Biochemist: The target is the bacterial chaperone OsmY, or a portion of it: DISVKTEKGTVILSGFVGSQAQAEHAVAVAGKVEGVKTVSDKLHVKDEANQSIKSYAGDTATTSELKAKLLADDIVPSRNVKVETTDGVVQLSGEVKTQAQSERAESIAKAIDGVKSVKNDLVVN

The starting design is a 66-residue minibinder: MSEVDEDIEELREILVEAAVNIILISQAGGMDPEEAEKLLKKIEKAFKEALKEIKKKRKKKEEEEE

Co-folded model of the target and the binder:
Amino acid sequence: DISVKTEKGTVILSGFVGSQAQAEHAVAVAGKVEGVKTVSDKLHVKDEANQSIKSYAGDTATTSELKAKLLADDIVPSRNVKVETTDGVVQLSGEVKTQAQSERAESIAKAIDGVKSVKNDLVVN
Amino acid sequence: MSEVDEDIEELREILVEAAVNIILISQAGGMDPEEAEKLLKKIEKAFKEALKEIKKKRKKKEEEEE
Repeated sequence: DISVKTEKGTVILSGFVGSQAQAEHAVAVAGKVEGVKTVSDKLHVKDEANQSIKSYAGDTATTSELKAKLLADDIVPSRNVKVETTDGVVQLSGEVKTQAQSERAESIAKAIDGVKSVKNDLVVN
Repeated sequence: MSEVDEDIEELREILVEAAVNIILISQAGGMDPEEAEKLLKKIEKAFKEALKEIKKKRKKKEEEEE
């Protein structure tokens, strides 16, 4: 499990990798990405992480694709919707103003290739 | 900063974060380069589509103000 977070050109690496060599390589590659000014290394080594790492990459692609689609959508207030993906299961949380917005967000999530199911925890407020 | 400018910047941050993650996993041996390329292409396509829609929102807003 590797988590990458960016804050104004700083890349924060956290989570677990399958070996120390993987951790060192990850830090080096992150530093080479255009737009990255600093790298904060908080990685931990864990033998079982290899299968989790592969699932995590797919989850990352799913999360980013969904966030981008929600951001582009006219109806869903994307800034109020939190997206997390674990093993192909998308969890939506946060607040929307109408049931239609909640259903729209879920529909968009279900349409993404690789999504196994959607847990819609959005609150209509 | 306008809502469109904020949307574009957030989209950029989302895509950079995802791309870095996928590249790192591929370089660490966690997936085939072909799998990594597929994921990066999905992200690129999603980015291009999202950017188009965000710019469309800006044009709609301008028309309503006229």

Where does it sit?

Structural biologist: Its two helices lie mainly along the target's helical stretch from I53 to A72, where alanines and L71 offer a nonpolar surface bordered by charged K54, E65, K69, D74 and R79. Every structure here is computed, and every verdict on binding is a prediction from a modelled interface, not a measurement.

Biochemist: Take I14V with N21R. The binder's I14 rests against target S64 and K67, and N21 against V4 and T60. Before I order this variant, does it hurt binding?

Structural biologist: No, it's predicted to be essentially neutral, so the baseline, our best design so far, stays. V14 keeps both partners, suggesting the smaller side chain suffices, while R21 keeps only T60.

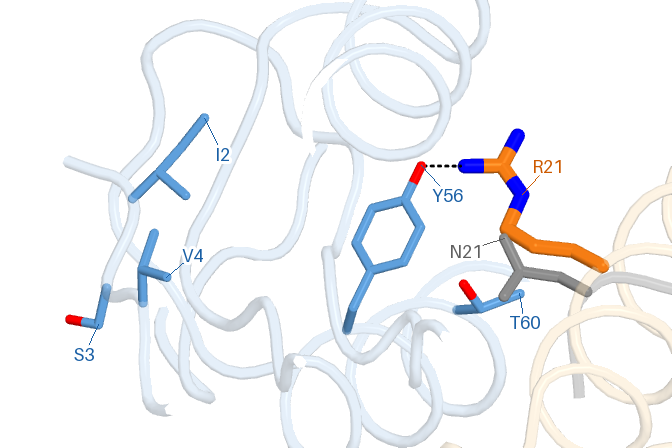
N21R near target V4, Y56 and T60, with the old side chain gray, the new one orange and target residues blue. In every panel, a dashed line is a polar contact in that particular model; only those that persist from model to model count as bonds in the text.

Biochemist: Tell me whether L24F, I25V and A50L affect binding. L24 touches target L13, A26, V29 and A30; I25 touches I53, Y56 and A57; A50 touches A68.

Structural biologist: They seem to: predicted binding weakens, and we keep the baseline. The variant has no reliable placement, so contacts can't tell us why.

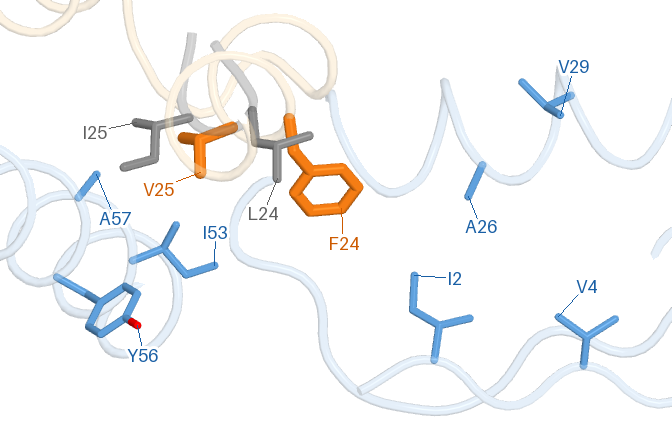
L24F and I25V near target A26, V29, I53, Y56 and A57.

Biochemist: Judge N21E with I54L, where N21 meets target V4 and T60, and I54 meets L71. Does binding drop?

Structural biologist: No, it's predicted to climb, making this the baseline. E21 hydrogen-bonds to target H44 and T60, and L54 lies against A72. The new polar contacts or leucine's shape could be responsible.

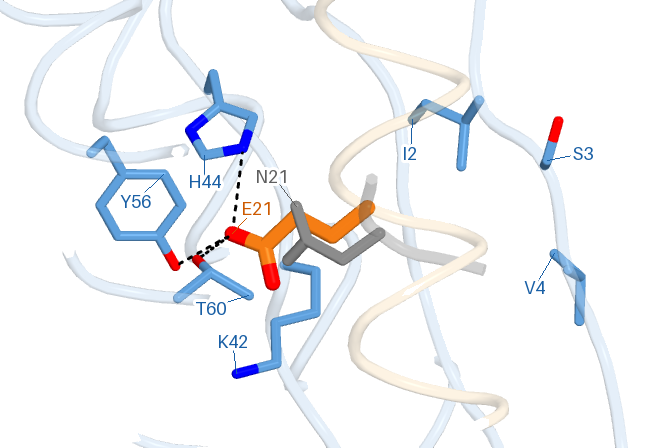
N21E near target H44, Y56 and T60.

Biochemist: Do A28G, E37R and K57R cost us anything? A28 grazes target F16, E37 has no lasting partner, and K57 bonds to D73's backbone and forms a salt bridge with D74.

Structural biologist: No predicted cost; binding holds and the baseline stands. G28 and R37 don't engage the target. R57 hydrogen-bonds to the L71 and A72 backbone, perhaps offsetting the lost salt bridge.

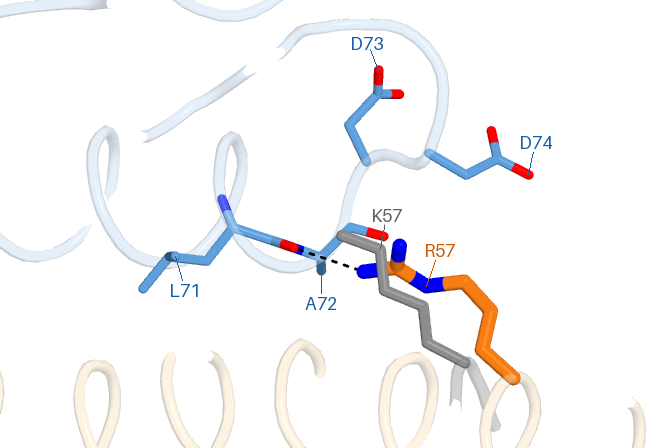
K57R beside target L71, A72, D73 and D74.

Biochemist: Evaluate V4T with K57R against the baseline. The binder's V4 has no regular partner, and K57 holds target D73 and D74.

Structural biologist: It probably matches the baseline, which we retain. The pose shifts, T4 stays unengaged, and R57 bonds to A72's backbone while touching D74. Either long, basic side chain seems acceptable there.

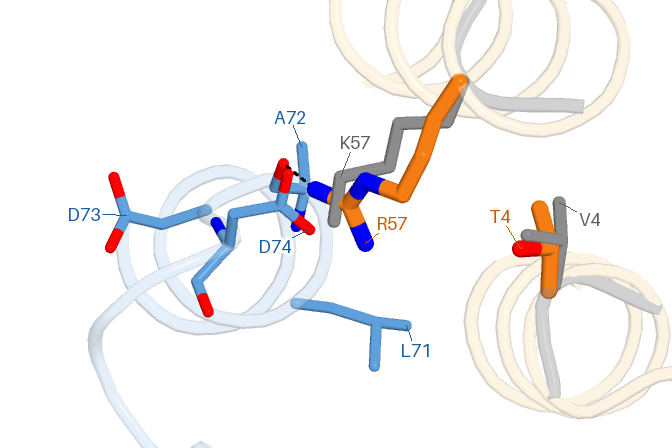
K57R and V4T, with target L71 to D74 drawn and the old binder laid onto the new pose.

Biochemist: Would I14V, L15Y and K42R hurt? I14 touches target S64 and K67, L15 nothing consistently, and K42 pairs with E65 and bonds to D113's backbone.

Structural biologist: No, they're predicted to help, and all carry forward. V14 keeps its partners, Y15 brushes S64, and R42 preserves the salt bridge and backbone bond. Arginine suits that acidic patch, but such similar contacts don't explain the gain.

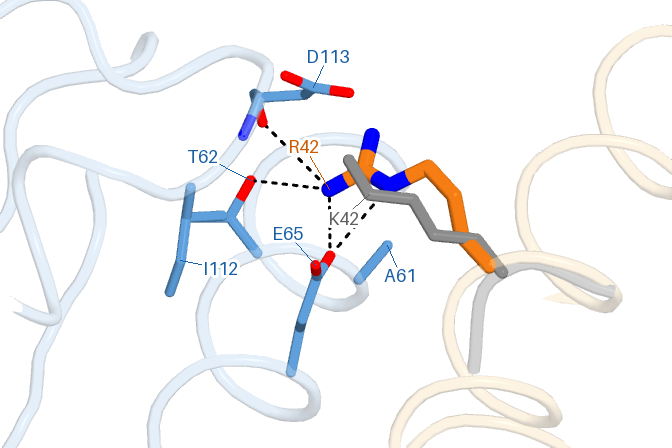
K42R near target E65 and D113, with the old binder laid onto the new pose.

Biochemist: Do M31L, E53I and K57R affect binding? M31 lies against target K54 and A57, the binder's E53 skims A72, and K57 engages A72's backbone and D74.

Structural biologist: Apparently: modelled binding improves, giving a new baseline. L31 touches K54, R57 keeps the backbone bond, and I53 settles against A72. A nonpolar side chain should suit that alanine better than glutamate, though its contribution isn't isolated.

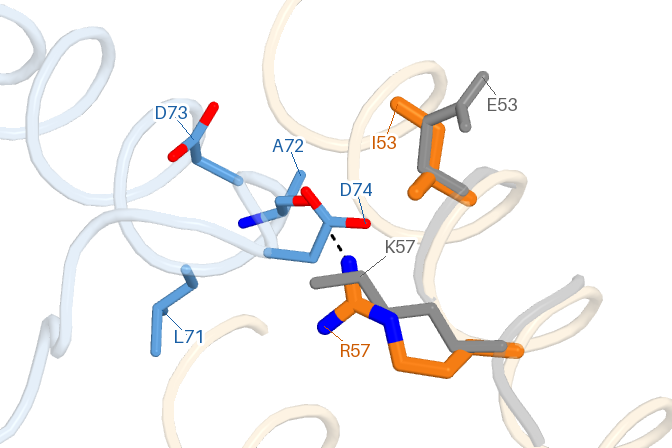
K57R and E53I around target A72 and D74.

Biochemist: Judge L11M with L54K. L11 covers target A68 and L71, and L54 touches A72. Does binding fall?

Structural biologist: Yes, the prediction drops sharply, so neither stays. M11 trades A68 for A72, and the binder's K54 bonds to L71's backbone. Putting a charge against this nonpolar patch may cost more than that bond repays.

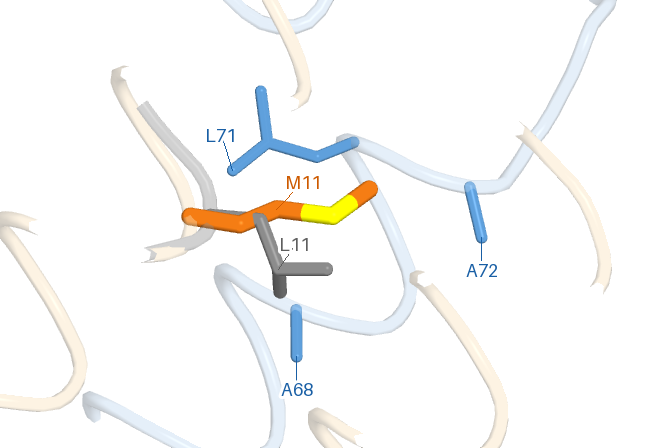
L11M near target A68, L71 and A72, with the old binder laid onto the new pose.

Biochemist: Is there a cost to M1S, D7N and I43V? M1 has no stable contact, D7 touches target L71 and pairs with R79, and I43 touches A61.

Structural biologist: No, the variant gains predicted binding and becomes the baseline. S1 remains free, and V43 touches A61 and S64. N7 hydrogen-bonds to R79 and L71's backbone; its amide can donate to a carbonyl as aspartate cannot, which may help.

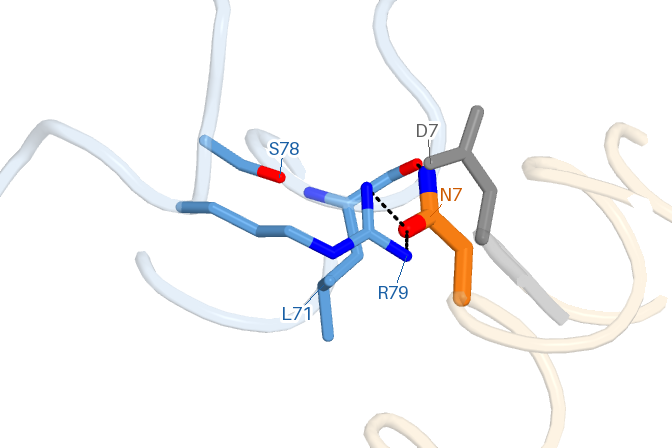
D7N near target L71, S78 and R79.

Biochemist: How do E3Q, V14P, I25V and R42M compare? E3 grazes target R79; V14 touches S64 and K67; I25 covers I53, Y56 and A57; R42 bonds to T62 and E65.

Structural biologist: They probably underperform the baseline, which stays. Q3 bonds to R79 and P14 to S64, but V25 retains only I53, and M42 lies against A61 and E65 without a salt bridge. That loss, or proline straining the helix, could explain it.

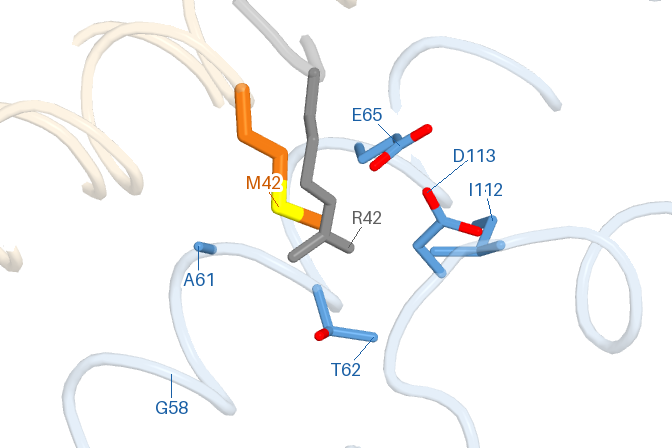
R42M near target A61, T62 and E65.

Biochemist: Before I order E49Y with R57N, is it harmful? E49 skims target K69, while R57 bonds to A72's backbone and touches D74.

Structural biologist: Yes, predicted binding suffers, so we leave both out. Y49 still only skims K69, and N57 merely brushes A72. Asparagine may be too short to reproduce arginine's contacts.

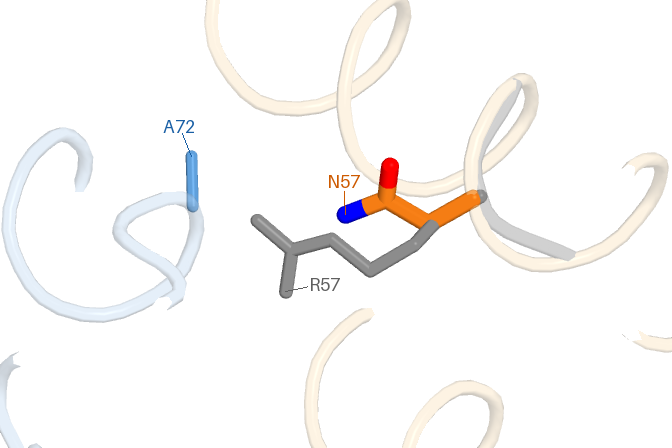
R57N near target A72, with the old binder laid onto the new pose.

Biochemist: Do E21M, L24H and I25V change binding? E21 now bonds to target Y56 and touches T60, L24 has no dependable partner, and I25 covers I53, Y56 and A57.

Structural biologist: Not in the predictions, and the baseline stays. M21 lies against Y56 and T60, H24 is unengaged, and V25 just grazes I53. Neither E21's hydrogen bond nor I25's fuller packing looks essential.

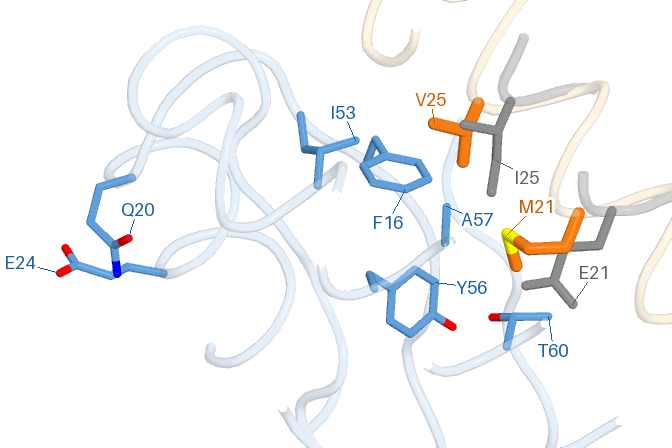
E21M and I25V near target I53, Y56, A57 and T60.

Biochemist: Judge E21D, A28H, R42Y and A50V. E21 meets target Y56 and T60, A28 nothing steadily, R42 holds T62 and E65, and A50 touches A68. Does binding drop?

Structural biologist: Yes, steeply in the model, so none is kept. The pose shifts, D21 loses Y56, and H28 finds no partner. Y42 offers E65 a hydrogen bond without the charge pairing, and V50 meets A68 and A72. The lost charge or added bulk may be responsible.

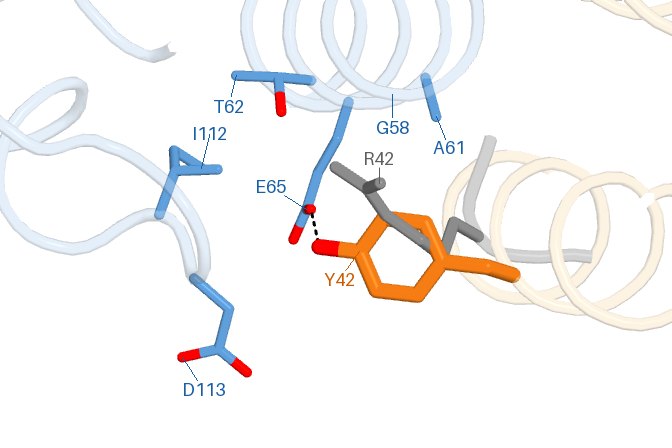
R42Y near target A61, T62 and E65.

Biochemist: Do L11Y, A18Q and L31V cost anything? L11 covers target A68 and L71, A18 grazes T60 and S64, and L31 touches K54 and A57.

Structural biologist: Yes, much predicted binding is lost, and the baseline stands. No trustworthy pose emerges, so crowding by tyrosine or glutamine is only a guess.

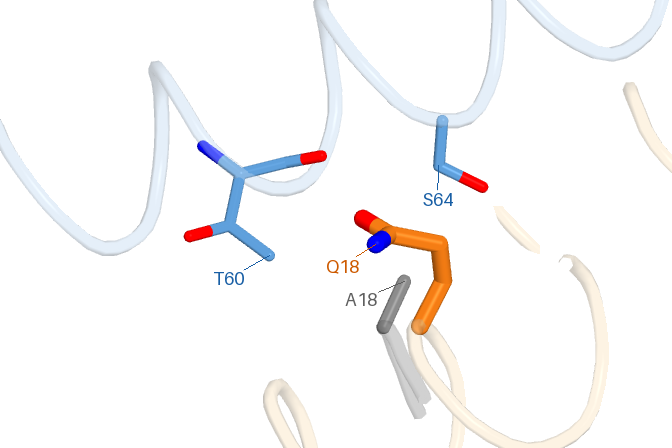
A18Q near target T60 and S64, with the variant laid onto the earlier design's pose.

Biochemist: Evaluate E10A, L54K and R57N. E10 touches target L71, L54 touches A72, and R57 engages A72 and D74.

Structural biologist: The variant probably falls far below the baseline, which remains. A10 keeps L71, and the binder's K54 and N57 both bond to D74, but N7 loses target L71 and E35 loses its salt bridge. Lysine at 54 again accompanies a large decline, though never alone.

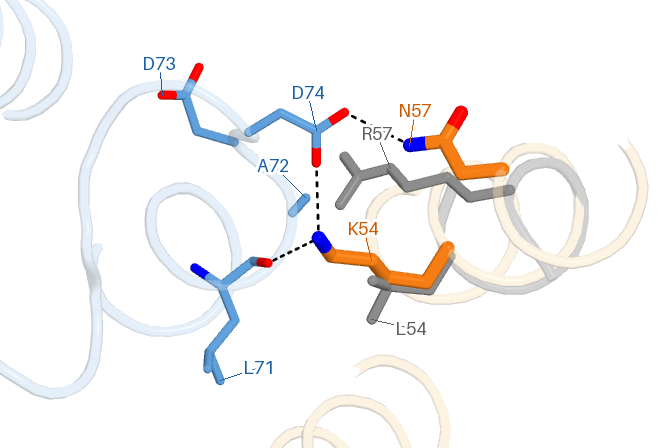
L54K and R57N near target L71 to D74, with the old binder laid onto the new pose.

Biochemist: Would L24M, D32T, E64A and E66Q hurt? None of those binder residues touches the target consistently.

Structural biologist: No, they're predicted to help, and this becomes the baseline. The replacements make no lasting contacts either, so the interface doesn't explain the gain.

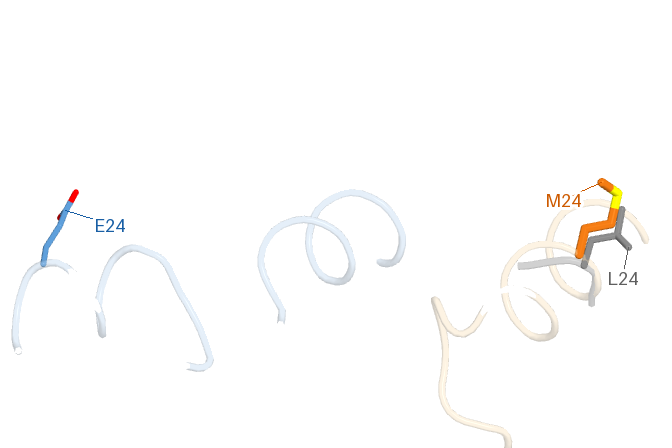
L24M shown with target E24.

Biochemist: Do E10V, I22Q, G29L and A46V affect binding? E10 touches target L71 and pairs with R79; I22 grazes A57, T60 and A61; G29 is unengaged; A46 touches E65.

Structural biologist: They seem to: predicted binding weakens greatly, so none is kept. Without a credible pose, the cause stays uncertain.

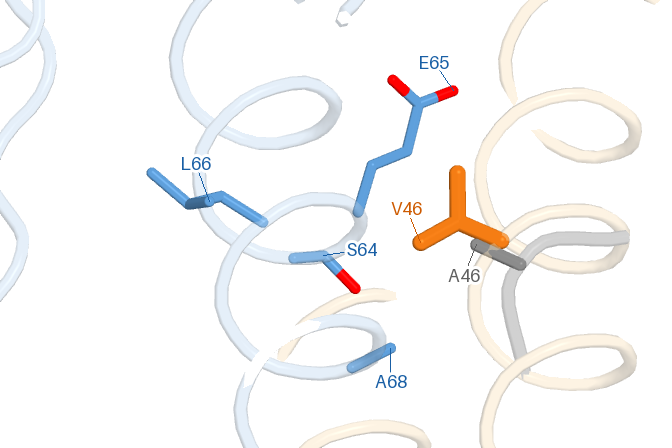
A46V near target S64, E65 and A68, with the variant laid onto the earlier design's pose.

Biochemist: Which design comes out best?

Structural biologist: The baseline that added L24M, D32T, E64A and E66Q. It has a confidently modelled interface and is predicted to bind far better than the start: SSEVDENIEELREVYVEAAVEIIMISQAGGLTPEEAEKLLKRVEKAFKEALKILKKRRKKKEEAEQ

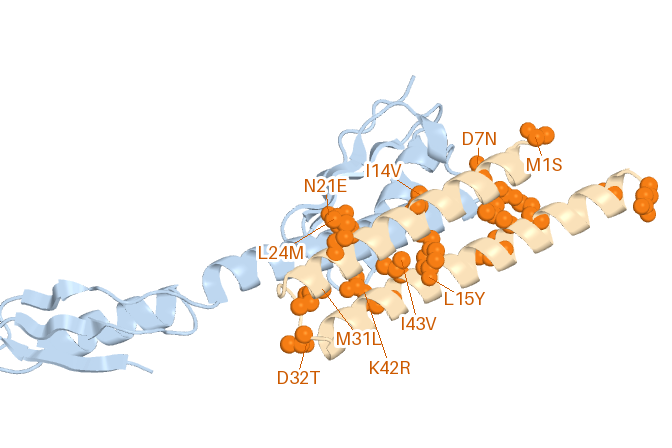
The final complex, with the target pale blue, the binder pale orange and side chains changed from the start as orange spheres.

Biochemist: So what does this target want?

Structural biologist: The predictions favor a nonpolar strip along its helix. That means binder L11, A50, I53 and L54 over target A68, L71 and A72; V14 and V43 near S64; and I25, L31 and L39 around A57.

At the edges, they favor binder R42 against target E65, arginine or lysine at 57 by A72 and D74, N7 bonding to L71's backbone, E6 and E10 toward R79, and E35 toward K54. Binder position 21 appears more tolerant.

They argue against lysine at 54, asparagine at 57, proline at 14, uncharged replacements at 10 or 42, replacing L11, and enlarging A18, A46 or A50. Those swaps all came in combinations, so each warning is an inference.